Reading a minibinder interface on a MobA-like protein

The surface this binder covers is made of a helix, a neighbouring strand with backbone groups open to hydrogen bonding, and the loops around them. It belongs to a MobA-like NTP transferase domain-containing protein from Eubacteriales, and the binder is a 71-residue minibinder that lays two helices against it.

The target sequence is: MKKERTLAVILLAAGESRRYGGIKLLDNIQGKKMYQYAMEILKEAKAEEKVVVTGYQEVRETADKLGMQVVWNDQPAFGISLSLKLGLKKVLEHRPEIDGVLFLVCDQPYLSVDTVNGMLQCFRQGEMNILCSVPAGGTLEEAGNPCIISKHYFEELFLLEGDVGGKRVIRRHLEDAEPFFISRKRELLDIDTKIFIQPKKN

The starting binder sequence is: MDRLEQAVEELIEGQRLIRAAEAAKLADARRRGAPEEEFEAIRRQADLKLRILARQQGFMIQHVLEEEAKQ

Predicted structure:
Amino acid sequence: MKKERTLAVILLAAGESRRYGGIKLLDNIQGKKMYQYAMEILKEAKAEEKVVVTGYQEVRETADKLGMQVVWNDQPAFGISLSLKLGLKKVLEHRPEIDGVLFLVCDQPYLSVDTVNGMLQCFRQGEMNILCSVPAGGTLEEAGNPCIISKHYFEELFLLEGDVGGKRVIRRHLEDAEPFFISRKRELLDIDTKIFIQPKKN
Amino acid sequence: MDRLEQAVEELIEGQRLIRAAEAAKLADARRRGAPEEEFEAIRRQADLKLRILARQQGFMIQHVLEEEAKQ
């Protein structure tokens, strides 16, 4: 009988959207700052290790108040790959036995805790090396965050450079990826501009 | 809002979306006069996606039930 796989969750909270015209993760969506939505998910995530990667003092202070580990990234201009690698390095320093990592981003404020915990549980009991979010009715070409990447690909993640994230690994290895279907595609909505919030789901 | 009811609604909606995508692909294949092998492949992919969805929703429903039992 196989041992259940172990997981870490890395919140990537250091980025600046060049098209957003400001610091996206600090802007309000429906009365909460965008990063706070992801922070609440991280708080409730059922994983063995949880870290926040940020270069923003406000995010660090919030993470500290919640008792979460912070990995400081003062060089966000080097792209999301640096945040990803710093988070992964910290996870492996604390728990070298981790079998997979889920990456959370701040620009999906409608993502639910239940979806993230469902993905974590699916990976724990499965054998896939990549588990990635796909809208129900879609294909792996639409795969994105959140995603879980197994330790089989950790070396490849460390080789990423620039504004390139885990999606590059997913695209190189689609044959080794399983979709996690998201029925409410609003959960996967990325906020790209300061324009009005989309109508709420009825 | 009942979390279990929401999980069941997500399963139903996911099934509907997968079947809708299948129907659109079959309609496109028909318009192009595609060979029967393409129709069979489209159907097999939809069936595979539905089996994946069912397993994944089972994990989500189990998680919700376990969290509610801790109350």

Every structure here, and every verdict on binding, is computed rather than measured. Each variant is made from and compared with the parent, meaning the best design so far.

Lys49, on the binder's second helix, hydrogen-bonds to the backbone of target Gly138 and rests against target Phe181. What does K49L do to the bound state? It is predicted to destabilise it greatly. No reliable pose emerges, so the cause is uncertain, but leucine has no polar tip to offer the loop backbone.

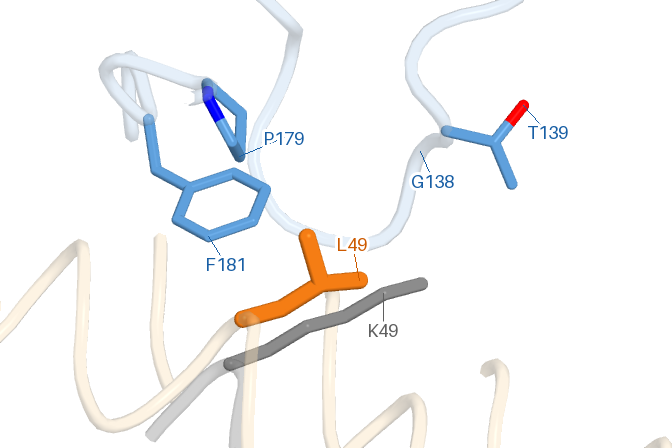
K49L laid onto the parent's pose, with the old side chain gray, the new one orange, and target residues including Gly138 and Phe181 blue. In every panel, a dashed line is a polar contact in that particular model; the description keeps to bonds found in a majority of the models.

Further along that helix, Gln56 hydrogen-bonds to the backbone of target Pro179 and Phe181 and touches Phe180 between them. Is Q56I affinity-enhancing, affinity-reducing or neutral? Strongly affinity-reducing, by prediction. The binder cannot be placed with confidence, plausibly because a branched hydrocarbon leaves the strand's backbone groups without a partner.

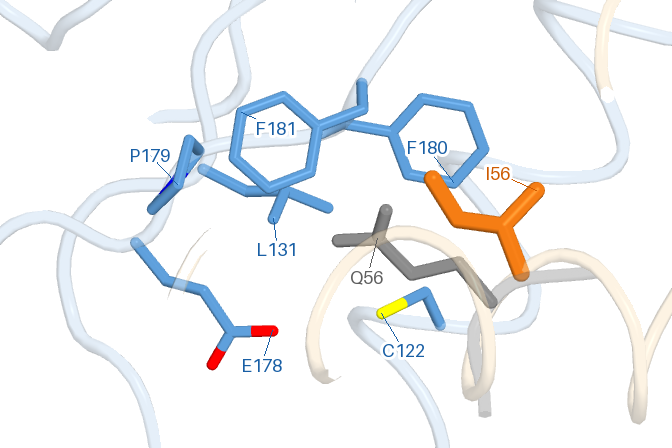
Q56I laid onto the parent's pose beside target Pro179, Phe180 and Phe181.

Q56N shortens the same strand-binding glutamine by a carbon. Is this variant worth pursuing? Yes, it is predicted to bind far better, and it becomes the parent. Asn56 gives up the bond to target Pro179 but keeps the bond to Phe181 and the contact with Phe180, while binder Met60 now reaches target Thr115. The shorter amide may let the helix settle closer.

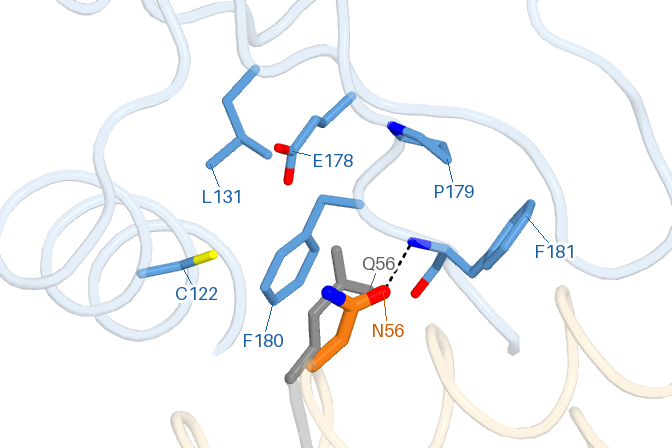
Q56N beside target Pro179, Phe180 and Phe181.

N56Y puts an aromatic ring where binder Asn56 meets target Phe180 and the Phe181 backbone. How does the bound state respond? The modelled complex is severely destabilised. There is no dependable pose to inspect, though tyrosine is probably too bulky for a place that suits a small amide.

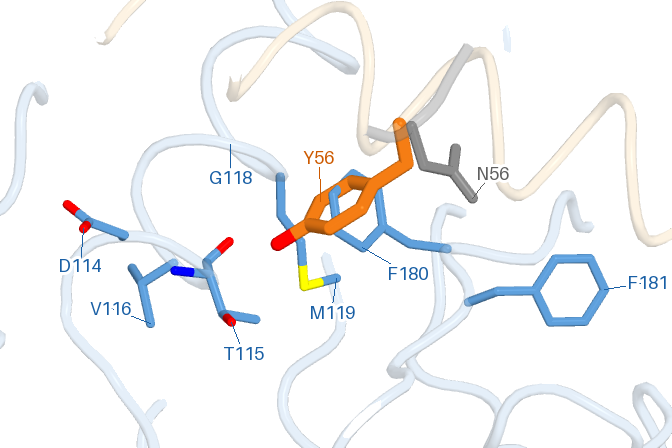
N56Y laid onto the parent's pose among target Thr115, Gly118, Phe180 and Phe181.

On the binder's first helix, Glu10 lies against target Arg184 and forms a salt bridge with it. It also bonds through its own backbone to target Ser183 and sits near the like charge of Glu187. How would you classify E10H? As sharply reducing predicted affinity. No trustworthy pose results, and the loss of the negative charge facing Arg184 is a likely cause.

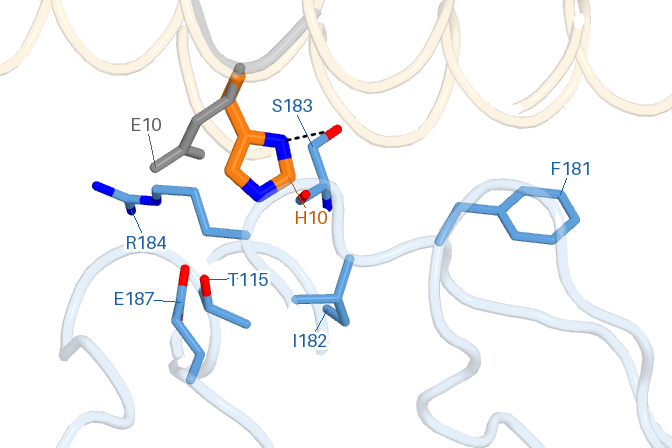
E10H near target Ser183, Arg184 and Glu187.

E10D shortens the binder acid that pairs with target Arg184. Does it merit keeping? Yes, computed binding is far stronger, and the mutation joins Q56N in the parent. Asp10 retains the glutamate's contacts and also nestles against target Ser183. Binder Gln62 and His63 gain hydrogen bonds to target Gln121 and Asp114 respectively, while binder Arg55 loses its salt bridge to target Glu178. The shorter acid seems to allow a snugger fit.

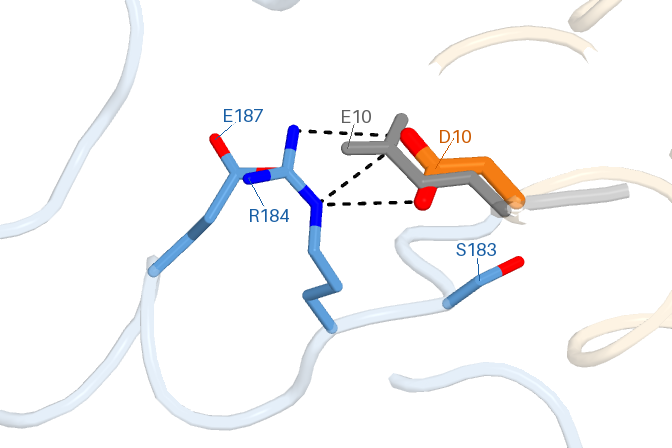
E10D with target Ser183, Arg184 and Glu187.

K49D reverses the charge of the binder lysine that touches target Gly138 and Phe181. What becomes of the bound state? Its predicted stability is about the same, so the parent stays. Asp49 still touches Phe181, but the Gly138 bond is gone, as is the bond from binder Gln62 to target Gln121. Neither appears essential, so a lost hydrogen bond alone probably does not explain the leucine result.

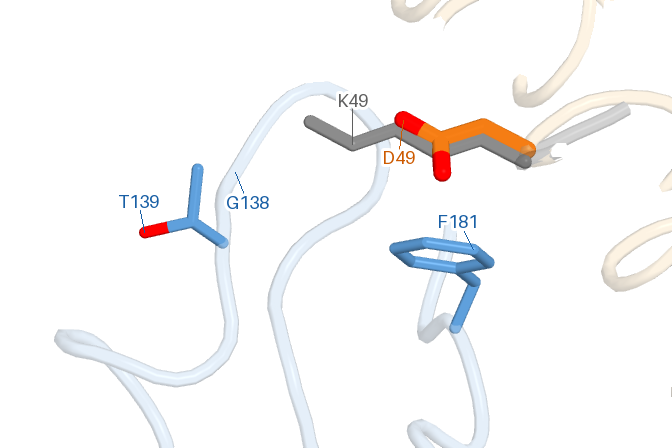
K49D beside target Gly138, Thr139 and Phe181.

K49F replaces that lysine with a ring, next to target Phe181 and the Gly138 loop. Does affinity rise, fall or hold? It is predicted to fall steeply, with no convincing pose. Taken with leucine and aspartate, this suggests that the position needs polarity more than a particular charge.

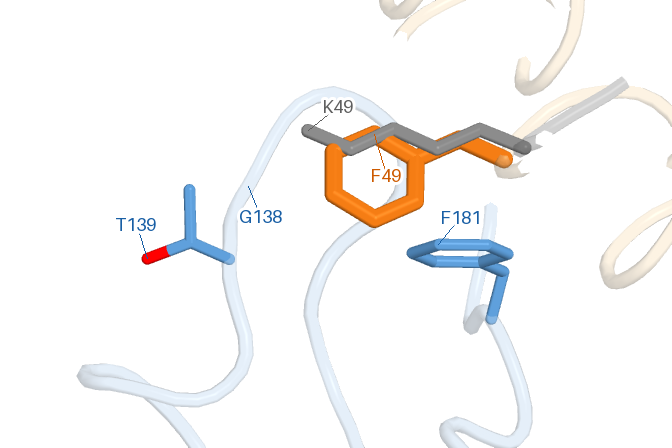
K49F laid onto the parent's pose by target Gly138, Thr139 and Phe181.

Binder Asp10 pairs with target Arg184 but also lies near the negative Glu187. Is D10R worth taking forward? No, it is expected to bind far worse. Arg10 forms a salt bridge with Glu187 but brings positive charge next to Arg184. New contacts, including a bridge from binder Glu9 to Arg184, come with the loss of the hydrogen bonds from binder Gln62 and His63. Complementing Arg184 from this position seems to matter more than complementing Glu187.

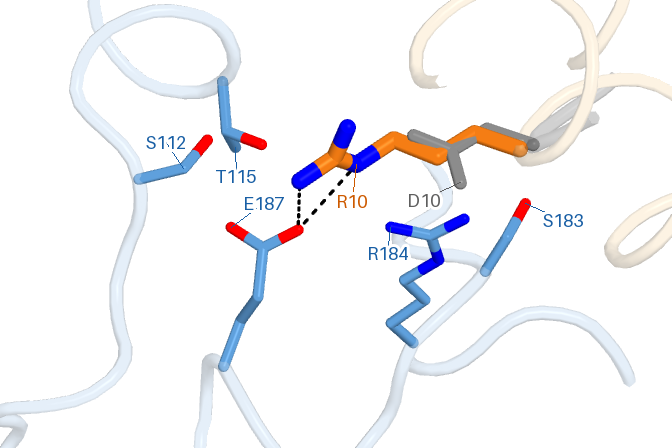
D10R among target Ser183, Arg184 and Glu187.

N56M sets a flexible, nonpolar chain where binder Asn56 bonds to the backbone of target Phe181. How would you describe the effect on the bound state? It is heavily destabilised in the prediction, and the binder's placement becomes uncertain. Like isoleucine and tyrosine, methionine lacks the amide that this strand appears to require.

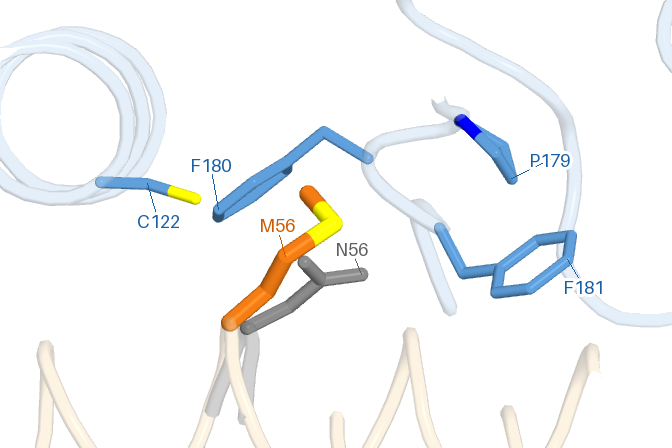
N56M laid onto the parent's pose near target Cys122, Pro179, Phe180 and Phe181.

Leu53, on the binder's second helix, leans on target Phe181. Is L53F enhancing, reducing or neutral? Neutral for predicted affinity, so leucine stays. Phe53 touches the same target ring, and its extra bulk apparently adds nothing useful.

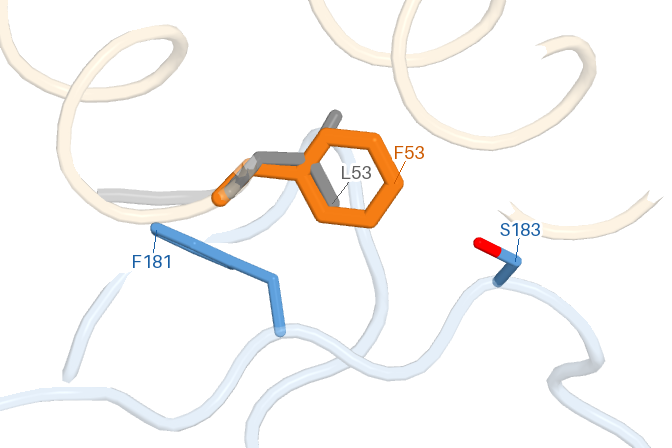
L53F beside target Phe181 and Ser183.

Gln6, on the binder's first helix, lies against target Arg184. Should Q6R be pursued? No, modelled binding is weaker. Arg6 keeps the contact but brings like charges together, and binder Gln62 loses its bond to target Gln121. These costs seem to outweigh new salt bridges from binder Glu9 and Arg55 to target Arg184 and Glu178 respectively.

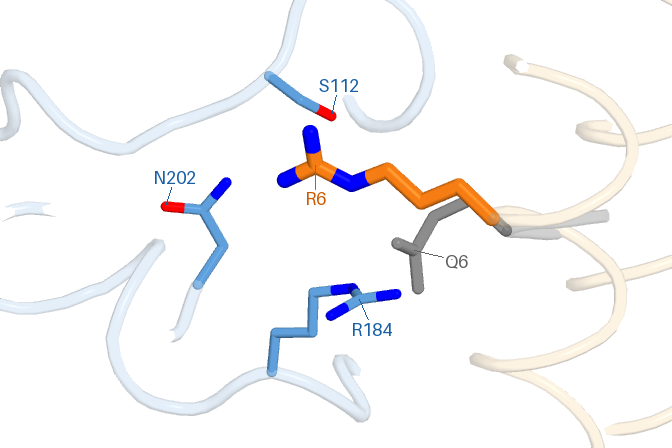
Q6R near target Ser112, Arg184 and Asn202.

Asp28, also on the binder's first helix, makes no lasting contact with the target. What is the impact of D28E on the bound state? It is essentially unaltered in the computation, and the parent is kept. Glu28 finds no steady partner either, which probably explains the indifference.

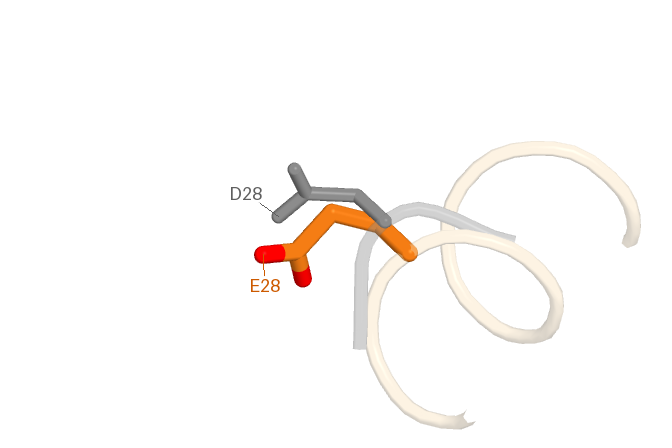
D28E, with no target residue close enough to be drawn.

K49M keeps much of the shape of the binder lysine next to target Gly138 and Phe181, without its charge. Which way does affinity go, if it moves at all? Far down, according to the prediction. No credible pose is found, but the result matches leucine and phenylalanine and strengthens the inference that nonpolar side chains are unwelcome here.

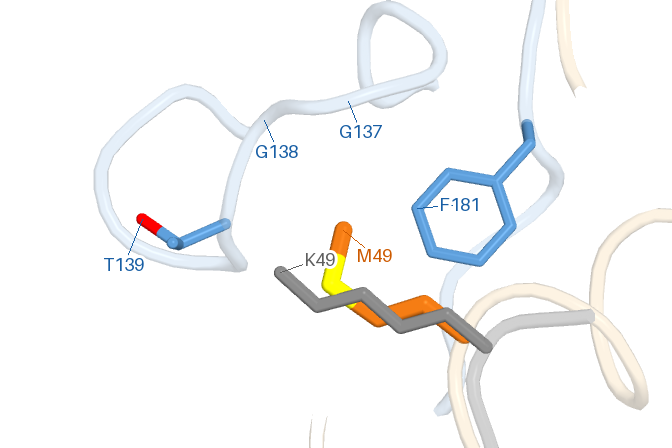
K49M laid onto the parent's pose by target Gly137, Gly138, Thr139 and Phe181.

Phe59, on the binder's second helix, covers Gln121, Cys122 and Gln125 of the target helix. Is F59I worth adopting? Not for binding, which is predicted to stay about the same. Ile59 reaches Gln121 and Cys122 but not Gln125. Binder Gln62 loses its bond to Gln121 and binder His63 lets go of target Asp114, and the contacts do not explain why these losses cost so little.

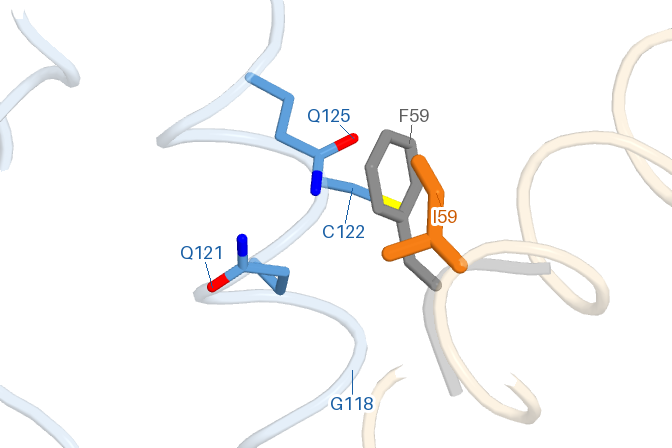
F59I against target Gly118, Gln121, Cys122 and Gln125.

F59V trades the same ring on the target helix for a still smaller side chain. Is the bound state stabilised, destabilised or unaltered? Roughly unaltered, as modelled, so Phe59 remains. Valine keeps and loses the same contacts as isoleucine, suggesting that a modest nonpolar group is enough here.

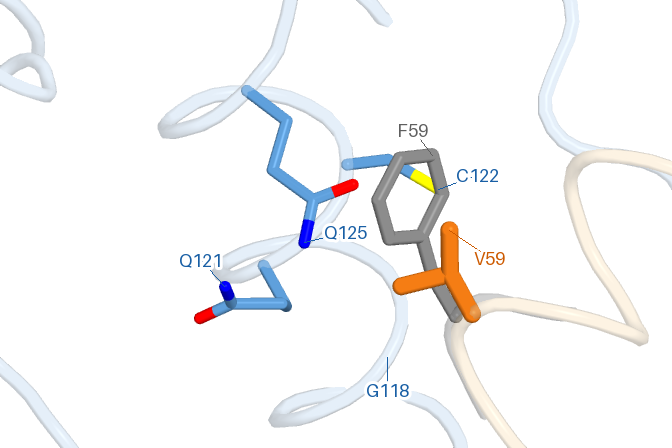
F59V against target Gly118, Gln121, Cys122 and Gln125.

Next door on the binder, Met60 touches target Asp114 and Thr115. How would you classify M60V? As affinity-enhancing in the prediction, and it is carried forward. Val60 contacts target Asp114 and Phe180, and binder Phe59 now meets target Gly118, although binder Asp10 no longer nestles against target Ser183 and binder Gln62 loses its bond to target Gln121. The compact side chain may seat the second helix more closely.

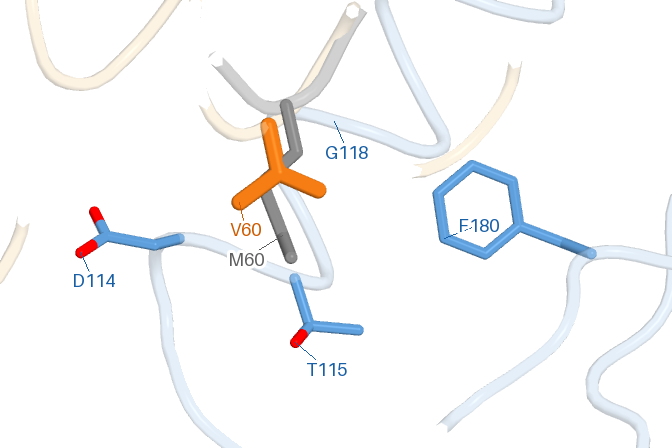
M60V among target Asp114, Thr115, Gly118 and Phe180.

The best design overall is E10D+Q56N+M60V, which is predicted to bind far better than the start. Its sequence is: MDRLEQAVEDLIEGQRLIRAAEAAKLADARRRGAPEEEFEAIRRQADLKLRILARNQGFVIQHVLEEEAKQ

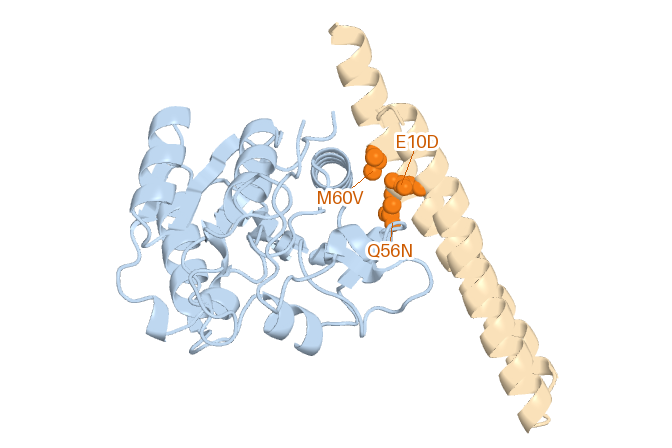
The whole final complex, with the target pale blue, the binder pale orange and the side chains of E10D+Q56N+M60V as orange spheres.

What, then, does this target want from a binder? The predictions favour short side chains with matching chemistry: a small amide at binder position 56 for the backbone of target Phe181, a short acid at position 10 for target Arg184, and a compact nonpolar residue at position 60 against target Asp114 and Phe180. Around these, binder Ile52 and Leu53 cover target Phe181, while binder Arg3 and Glu67 form salt bridges with target Asp114 and Lys46 respectively. There is latitude at binder position 53, which takes leucine or phenylalanine, and at 59, which takes phenylalanine, isoleucine or valine.

The predictions also favour a charged residue at binder position 49, where lysine and aspartate fare alike. They argue against nonpolar residues there, against bulky or nonpolar replacements for the amide at 56, and against giving up the acid at 10 or placing arginine at 6 or 10, beside the target's Arg184.